# Side-chain chemistry at an antibody interface with an Mrr domain protein

A surface that mixes exposed hydrocarbon with charged groups asks a binder to cover the first without stranding the second away from water. The site examined here, on a restriction endonuclease type IV Mrr domain-containing protein from Campylobacterota, posed this problem: leucine, methionine and valine lay among glutamates and lysines on a helix, with charged loops alongside.

Target sequence: MKEIVDFVQEKKLVFKSFRPIEIKSLGSRKKIDIYLAVDLKKYYACIIHIKKKSKILTKEALELMVLHEKLELLNDSKIKKKYIYIQAPLCSKAKALMQENKWMVWHQPILSN

Starting antibody Fv: VH: QVQLQESGPGLVKPSETLSLTCTVSGFFESVLDRHWVRQAPGKGLEWLGVIEGSGSTNYNTPFTSRLTISVDTSKNQFSLKLSSVTAADTAVYYCARGLLLFGLHWGQGTLVTVSS VL: EIVLTQSPDFQSVTPKEKVTITCRASQSVRERLHWYQQKPDQSPKLLIKHADDLESGIPSRFSGSGSGTDFTLTINSLEAEDAATYYCQQYRGSRWTFGQGTKLEIK

Modelled complex:
Amino acid sequence: MKEIVDFVQEKKLVFKSFRPIEIKSLGSRKKIDIYLAVDLKKYYACIIHIKKKSKILTKEALELMVLHEKLELLNDSKIKKKYIYIQAPLCSKAKALMQENKWMVWHQPILSN
Amino acid sequence: QVQLQESGPGLVKPSETLSLTCTVSGFFESVLDRHWVRQAPGKGLEWLGVIEGSGSTNYNTPFTSRLTISVDTSKNQFSLKLSSVTAADTAVYYCARGLLLFGLHWGQGTLVTVSS
Amino acid sequence: EIVLTQSPDFQSVTPKEKVTITCRASQSVRERLHWYQQKPDQSPKLLIKHADDLESGIPSRFSGSGSGTDFTLTINSLEAEDAATYYCQQYRGSRWTFGQGTKLEIK
């Protein structure tokens, strides 16, 4: 949580509320962090933080976007803002797919040996 | 790039089972939901049901006793079976893929006529 | 069942004019509504997602608005290729439903 909060503040995003969502409540066992936030204009935001060594391909990008859909169903209100912070290798087609679906994609690969 | 193509008999006799297959070409994975929708001649669109990426099914209420949707992930195909058909089941049948917020992307459609 | 009623059922329209199509739900669907275009002898094509999100590759003359029970599809500066039947579709309930359709013809 602290790493994502510090990162969000670095990007100059300000939220009235910012809370973690238990990923099991979305029917997933993925090892990622997902948050529901409310911005200053009272729009809901979905924020995903993923940190891993394996490359994110188009199948996983779709699976991550499904989490937004499930969170929107749980929230029972539109979640207009969609943010993802990716600390992993990222396929260019996967990035393009998410951007085409109006995700704000922040990519910082982890290239350690 | 991703295309959906329906295949199956264009003519089915009353009381028999209508059986269609949708073949998905291209790259996309089975994580997306898979739908069947039909359109009777000159009429509007009618949602039949879905098989989700998880394998869970949800059928429109009038069809719960007659409809089966299944998937064959090894062939990137999914199928429709509608039992005990009548002339009222004559329609263009569409397969489609999508998620709630993605909406549906549709196949070409195939006319199935139910006639003696 | 959530019934979607479109208005008008049919409209003959002049190119370059603004066209408005409405969709009214029998109960609130919040923003969970899509719009599709179906040209003659073609399958439906997604235009607008969740009330107001324009699908990639769709011309900017198309727009959507509304929430709850009242939704609007707008076509600014209509073109001849826009002759089609337009459907709204809700996904709030477990049973998806479509509006009855609005047919546009170009004069």

All structures, and all judgments of whether an edit strengthened, weakened or preserved binding, came from computation rather than measurement. Binder residues carry the prefix H: (heavy chain) or L: (light chain), target residues carry none, and numbering is sequential along each chain. Each step was made on the running best and compared with it.

## The light-chain loops and the charged rim

Step 1 put glutamine in place of L:Arg30 and lysine in place of L:Arg32, and predicted affinity fell. Both CDR-L1 arginines had formed salt bridges with Asp76, and they had hydrogen-bonded to the backbones of Asp76 and Glu72, respectively. The variant could not be placed reliably, so disruption of these bonds was only a plausible cause.

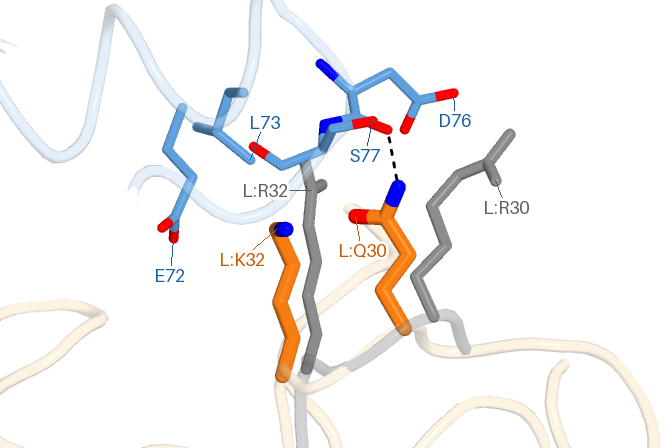
Glutamine in place of L:Arg30 and lysine in place of L:Arg32 near Glu72 and Asp76, with old side chains gray, new ones orange and target residues blue. In every panel, a dashed line is a polar contact in that particular model; the text goes by what most predictions agree on, which may be fewer bonds.

In step 2, tyrosine in place of L:Arg30 and isoleucine in place of L:Glu31 were computed to be unfavorable. The original residues had met the oppositely charged Asp76 and Lys78. No dependable structure emerged, but neutral side chains may have matched this loop less well.

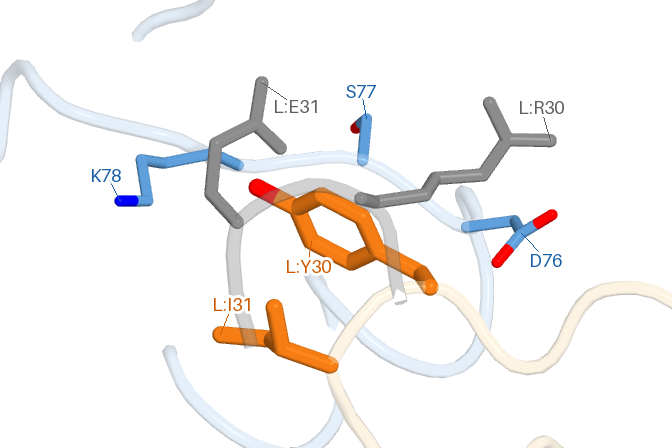
Tyrosine in place of L:Arg30 and isoleucine in place of L:Glu31, beside Asp76 and Lys78.

With asparagine in place of H:Glu29 and alanine in place of L:Asp53, step 3 reduced predicted binding. The CDR-H1 glutamate had rested against Lys59, while the CDR-L2 aspartate had paired with Lys78 and Lys102. The new geometry was uncertain, although both edits removed negative charge facing lysines.

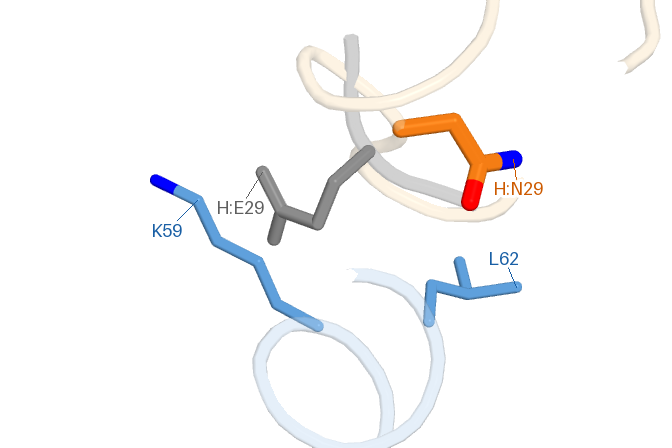
Asparagine in place of H:Glu29, near Lys59 and Leu62.

## CDR-H3 and the helix face

Step 4 placed isoleucine in place of H:Phe102; predicted affinity rose, and the variant became the running best. The ring had covered Leu62 and Met65, whereas isoleucine touched Met65 and Asn101. L:Lys49 gained a hydrogen bond to Asn101 and H:Val31 reached Lys59, although H:Phe27 left Thr58. The smaller side chain may have let the binder settle differently.

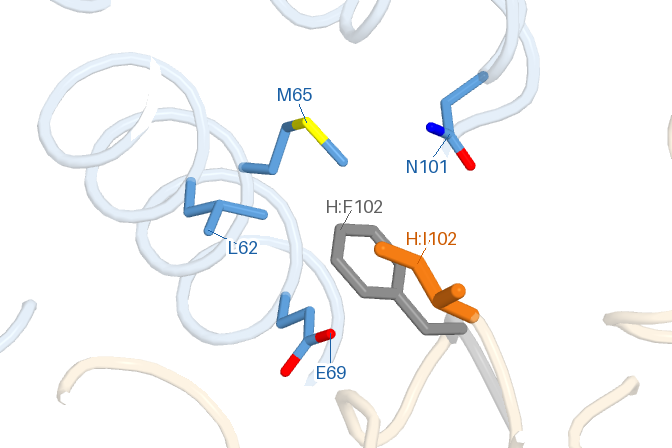
Isoleucine in place of H:Phe102, with Leu62, Met65 and Asn101.

Step 5 combined tryptophan in place of H:Leu99, threonine in place of H:Leu101 and glycine in place of L:Arg30. Predicted affinity decreased. H:Leu99 had contacted Val66, H:Leu101 had lain along Glu69 and Glu72, and the arginine had paired with Asp76. No trustworthy pose resulted, and no single edit could be blamed.

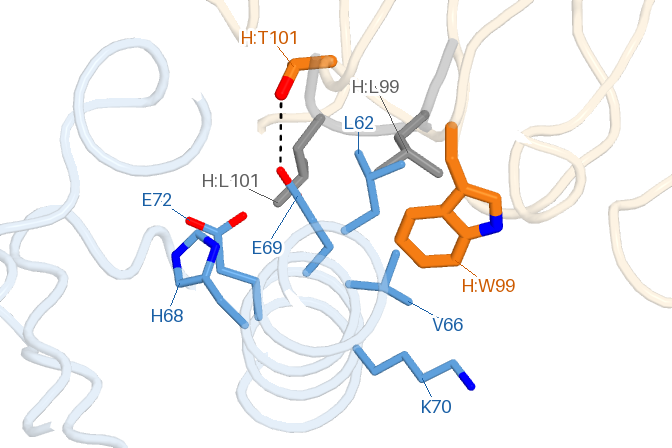
Tryptophan in place of H:Leu99 and threonine in place of H:Leu101, near Val66, Glu69 and Glu72.

Glutamate in place of H:Leu104, in step 6, sharply reduced predicted binding. The leucine had made no persistent target contact and the variant had no reliable placement, so contacts did not explain the loss.

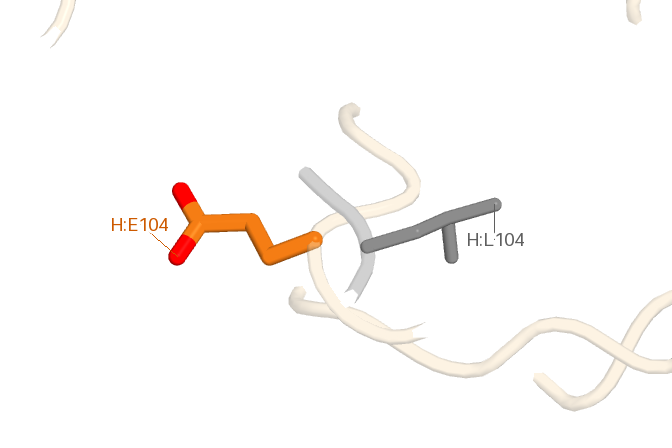
Glutamate in place of H:Leu104, with no target residue close enough to draw.

In step 7, lysine in place of H:Leu101 was computed to be strongly unfavorable. Leucine had packed against Glu69 and Glu72 while its backbone hydrogen-bonded to Glu69. A positive charge might seem suited to these neighbors, yet the complex became ill defined. Their methylene groups may have offered a surface better matched by a branched hydrocarbon.

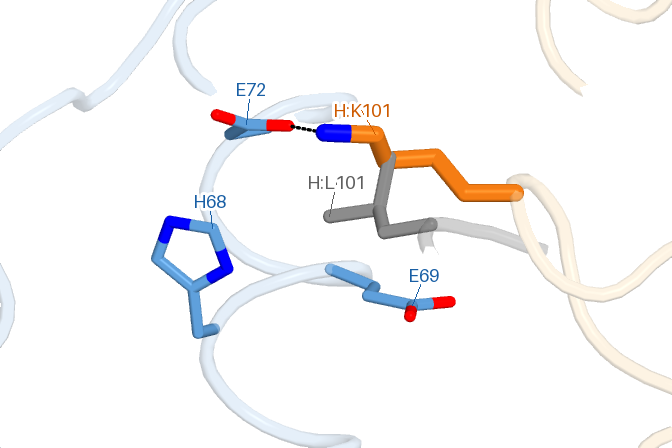
Lysine in place of H:Leu101, with His68, Glu69 and Glu72.

## CDR-L1 and the loop around Lys78

Step 8 put arginine in place of L:Glu31, and predicted affinity fell steeply. Glutamate had leaned on Lys78 and hydrogen-bonded to its backbone. Repulsion between arginine and that lysine was a reasonable inference, though no credible pose was available to confirm it.

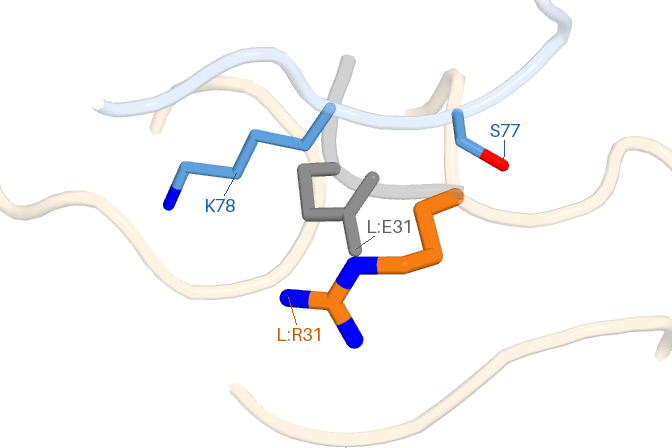
Arginine in place of L:Glu31, beside Ser77 and Lys78.

Serine in place of L:Glu31 and phenylalanine in place of L:Arg32 improved predicted binding in step 9, and both were kept. Serine stayed against Lys78. Phenylalanine gave up the arginine's salt bridge and hydrogen bond but spread across Glu72, Asp76 and Ser77. Elsewhere, H:Glu52 paired with Lys70 and H:Leu99 reached Met65. Broader packing may have outweighed the lost polar bonds, although neither edit was tested alone.

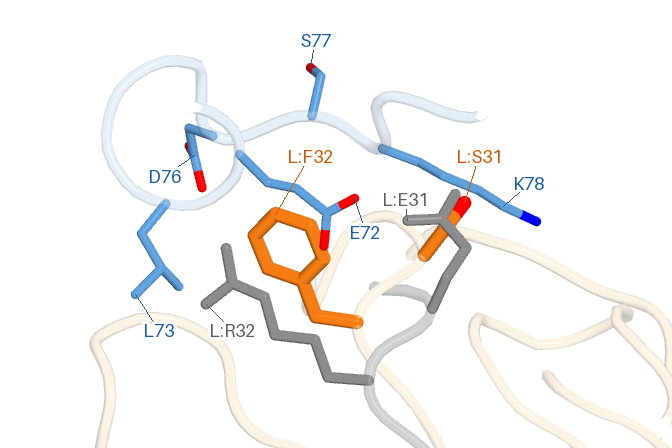
Serine in place of L:Glu31 and phenylalanine in place of L:Arg32, with Glu72, Asp76, Ser77 and Lys78.

## The heavy-chain loops and their light-chain neighbors

Step 10 introduced aspartate in place of H:Val31, alanine in place of H:Asp33 and tryptophan in place of L:Ser94. Predicted affinity decreased greatly. Valine had touched Lys59, Leu62 and Glu63, H:Asp33 had sat near the like-charged Glu69, and the serine had lacked a regular partner. The pose was unresolved, but a new carboxylate beside Glu63 may have cost more than any relief near Glu69.

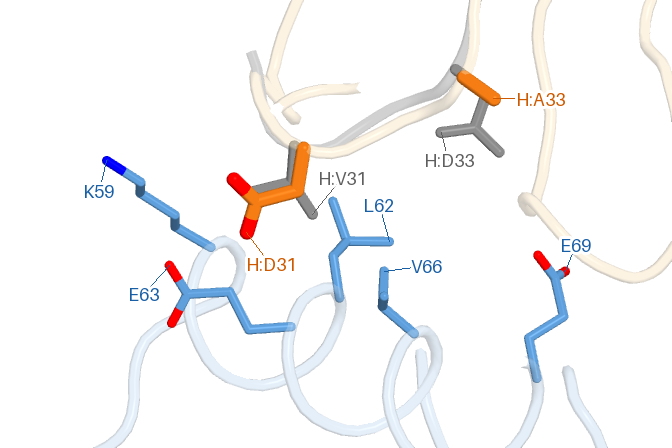
Aspartate in place of H:Val31 and alanine in place of H:Asp33, laid onto the earlier pose near Leu62, Glu63 and Glu69.

In step 11, isoleucine in place of H:Gly103 was computed to be favorable and was carried forward. Neither residue consistently touched the target. However, H:Leu99 gained packing against Glu69, H:Leu100 gained it against Glu69 and Leu73, and H:Asp33 no longer crowded Glu69, while the salt bridge to Lys70 was lost. Replacing a flexible glycine may have steadied CDR-H3.

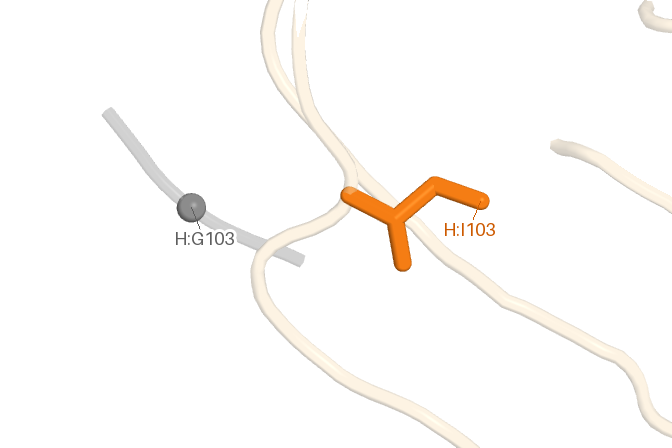
Isoleucine in place of H:Gly103, with the old binder laid onto the new pose and no target residue near enough to draw.

Step 12 put glutamate in place of H:Leu104 in this newer background, and predicted affinity fell. Unlike leucine, glutamate grazed Asn101, and packing was added elsewhere at Val66 and Leu73. These gains did not account for the decrease.

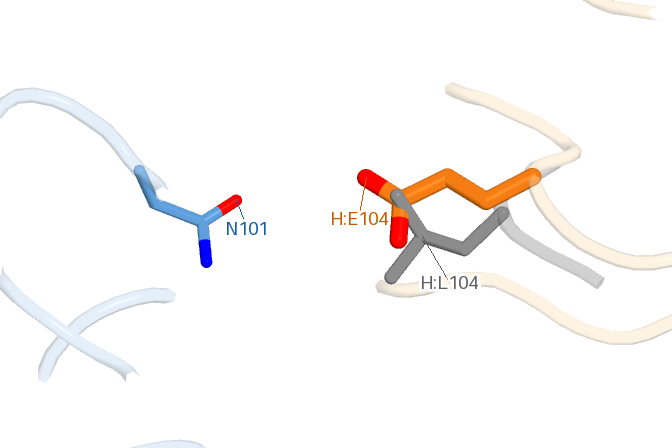
Glutamate in place of H:Leu104, near Asn101.

Aspartate in place of H:Ser54 and glycine in place of H:Ile102 reduced predicted binding in step 13. The CDR-H2 position held no lasting contact before or after, and the isoleucine had by then only brushed Glu69. L:Asp53 gained a salt bridge to Lys78, but light-chain hydrogen bonds to Glu72, Asp76 and Lys78 disappeared, suggesting an indirect shift in fit.

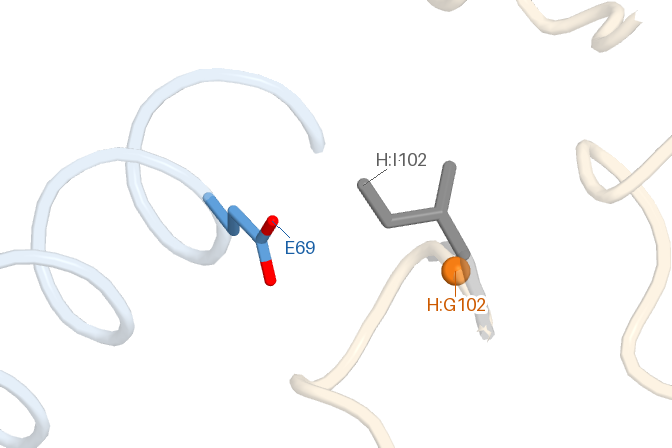
Glycine in place of H:Ile102, near Glu69.

Step 14 put serine in place of H:Val31 and phenylalanine in place of L:Leu54. Predicted affinity increased, giving a new running best. Serine lost valine's contact with Leu62 but hydrogen-bonded to Glu63, a natural partner for a hydroxyl. The CDR-L2 position kept its backbone bond to Lys102, and H:Leu99 gained contact with Val66. Either edit could have been responsible.

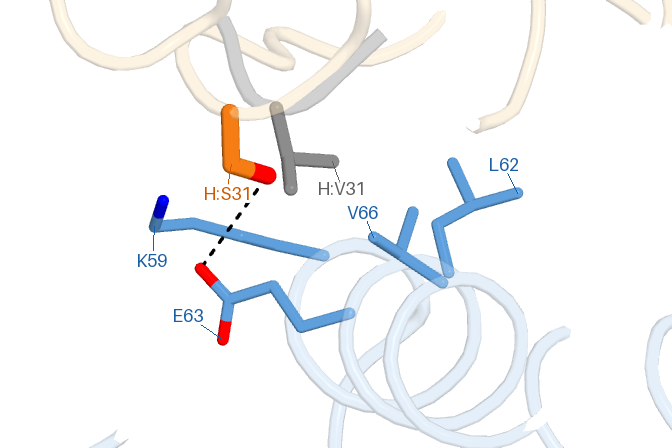
Serine in place of H:Val31, with Leu62, Glu63 and Val66.

Step 15 combined valine in place of H:Ser31, alanine in place of H:Ile102 and glutamate in place of H:Leu104. Predicted binding improved, and all three were retained. Valine exchanged the hydrogen bond for contact with Val66 while staying against Glu63. Alanine lost isoleucine's marginal touch on Glu69, and the glutamate lay close to that same acid, so contacts did not readily explain the gain. Glutamate alone had twice been unfavorable here; a smaller neighbor perhaps helped accommodate it.

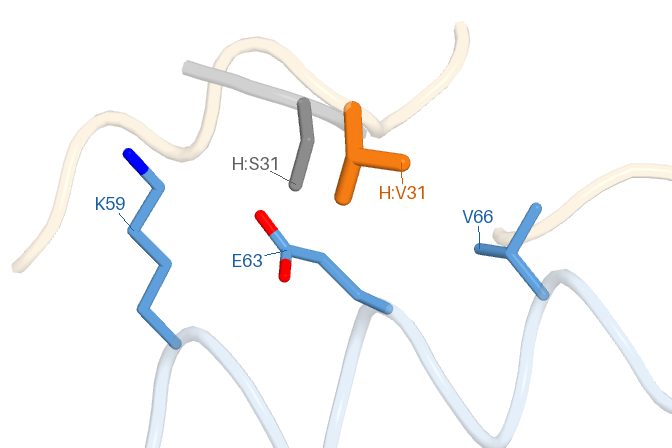
Valine in place of H:Ser31, with Lys59, Glu63 and Val66.

In step 16, asparagine in place of H:Asp33, isoleucine in place of H:Leu100 and glycine in place of H:Ala102 were computed to be highly unfavorable. Of these positions, only the leucine's engaged the target. Isoleucine kept Glu69 and Lys70 but lost Leu73, and L:Phe32 lost Glu72 and Leu73. New light-chain salt bridges to Asp76, Lys78 and Lys80 apparently did not offset the thinner packing.

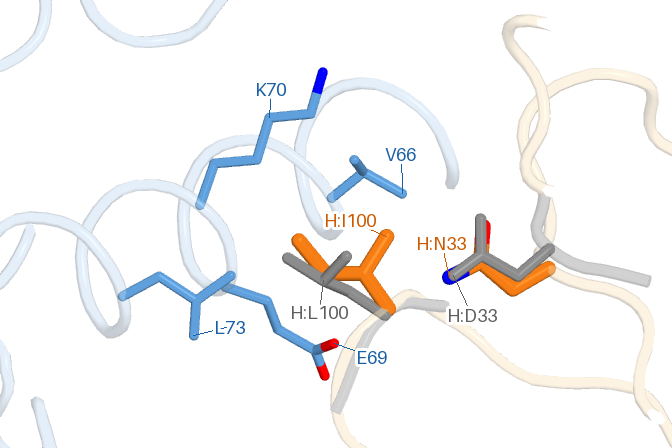
Isoleucine in place of H:Leu100 and asparagine in place of H:Asp33, with Glu69, Lys70 and Leu73.

Step 17 used glycine in place of H:Glu29, asparagine in place of H:Val31 and tyrosine in place of L:Arg30, and predicted affinity fell markedly. The glutamate had covered Lys59 and Leu62, the valine Glu63 and Val66, and the arginine had bonded to the Asp76 backbone. No clear binding mode remained, possibly because both ends of the interface were disturbed.

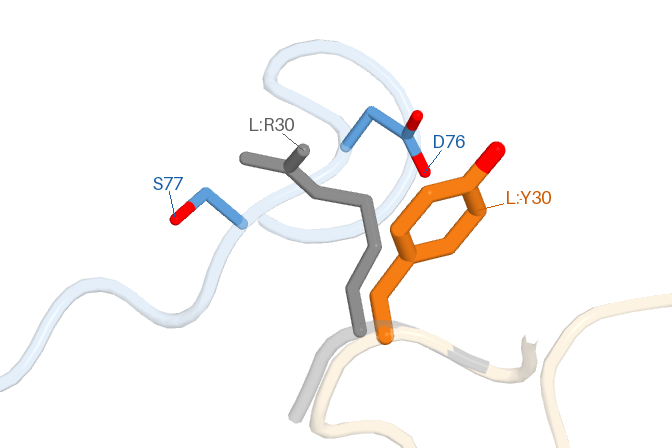
Tyrosine in place of L:Arg30, laid onto the earlier pose beside Asp76 and Ser77.

Asparagine in place of H:Leu101 greatly reduced predicted binding in step 18. It kept the backbone bond to Glu69 and added a hydrogen bond to that residue's backbone, but abandoned Glu72 and Leu73. H:Leu100 also lost Leu73. As with lysine, and perhaps threonine, a polar side chain seemed a poor substitute for leucine's nonpolar bulk.

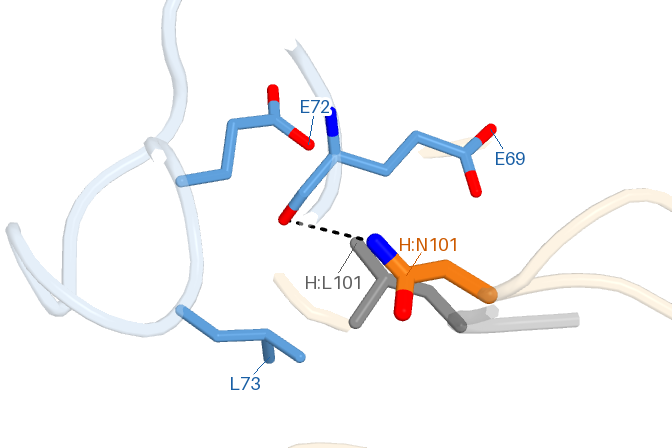
Asparagine in place of H:Leu101, with Glu69, Glu72 and Leu73.

## The whole interface

The best design came from step 15, with predicted binding far better than that of the start. It differed from the start by H:Ala102, H:Ile103, H:Glu104, L:Ser31, L:Phe32 and L:Phe54.

Final sequence: VH: QVQLQESGPGLVKPSETLSLTCTVSGFFESVLDRHWVRQAPGKGLEWLGVIEGSGSTNYNTPFTSRLTISVDTSKNQFSLKLSSVTAADTAVYYCARGLLLAIEHWGQGTLVTVSS VL: EIVLTQSPDFQSVTPKEKVTITCRASQSVRSFLHWYQQKPDQSPKLLIKHADDFESGIPSRFSGSGSGTDFTLTINSLEAEDAATYYCQQYRGSRWTFGQGTKLEIK

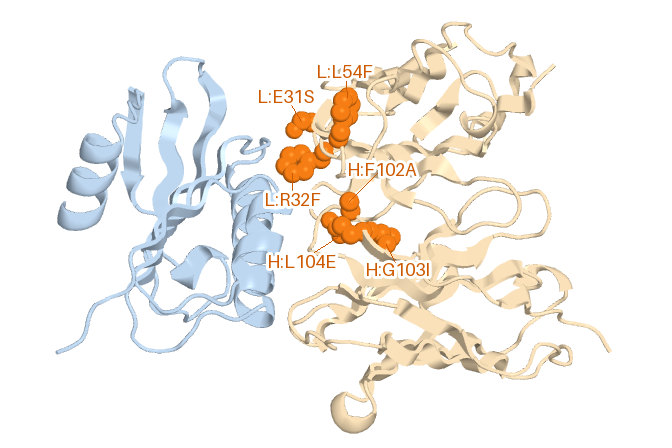
The final complex, with the target pale blue, the binder pale orange and side chains that differ from the start as orange spheres.

The predictions favored a nonpolar center. H:Leu99, H:Leu100 and H:Leu101 covered the helix from Met65 to Leu73, the latter two also bonding through their backbones to Glu69. Aromatic L:Phe32, paired with small L:Ser31, extended this cover onto the adjoining loop, while H:Phe27, H:Glu29 and H:Val31 held the other end. At the rim, the favored design matched charges: L:Arg30 and L:Arg92 at Asp76, L:Lys49 at Glu69, L:Asp52 at Lys78 and L:Asp53 at Lys102.

Behind the leucines, the predictions preferred an aliphatic residue at H:102 and isoleucine over glycine at H:103. They disfavored polar replacements for H:Leu101, arginine facing Lys78, combinations containing glycine at H:102 or removing L:Arg30, and glutamate at H:104 as a lone edit. Variants that gained polar bonds while losing packing on Glu72 and Leu73 were predicted to bind much more weakly.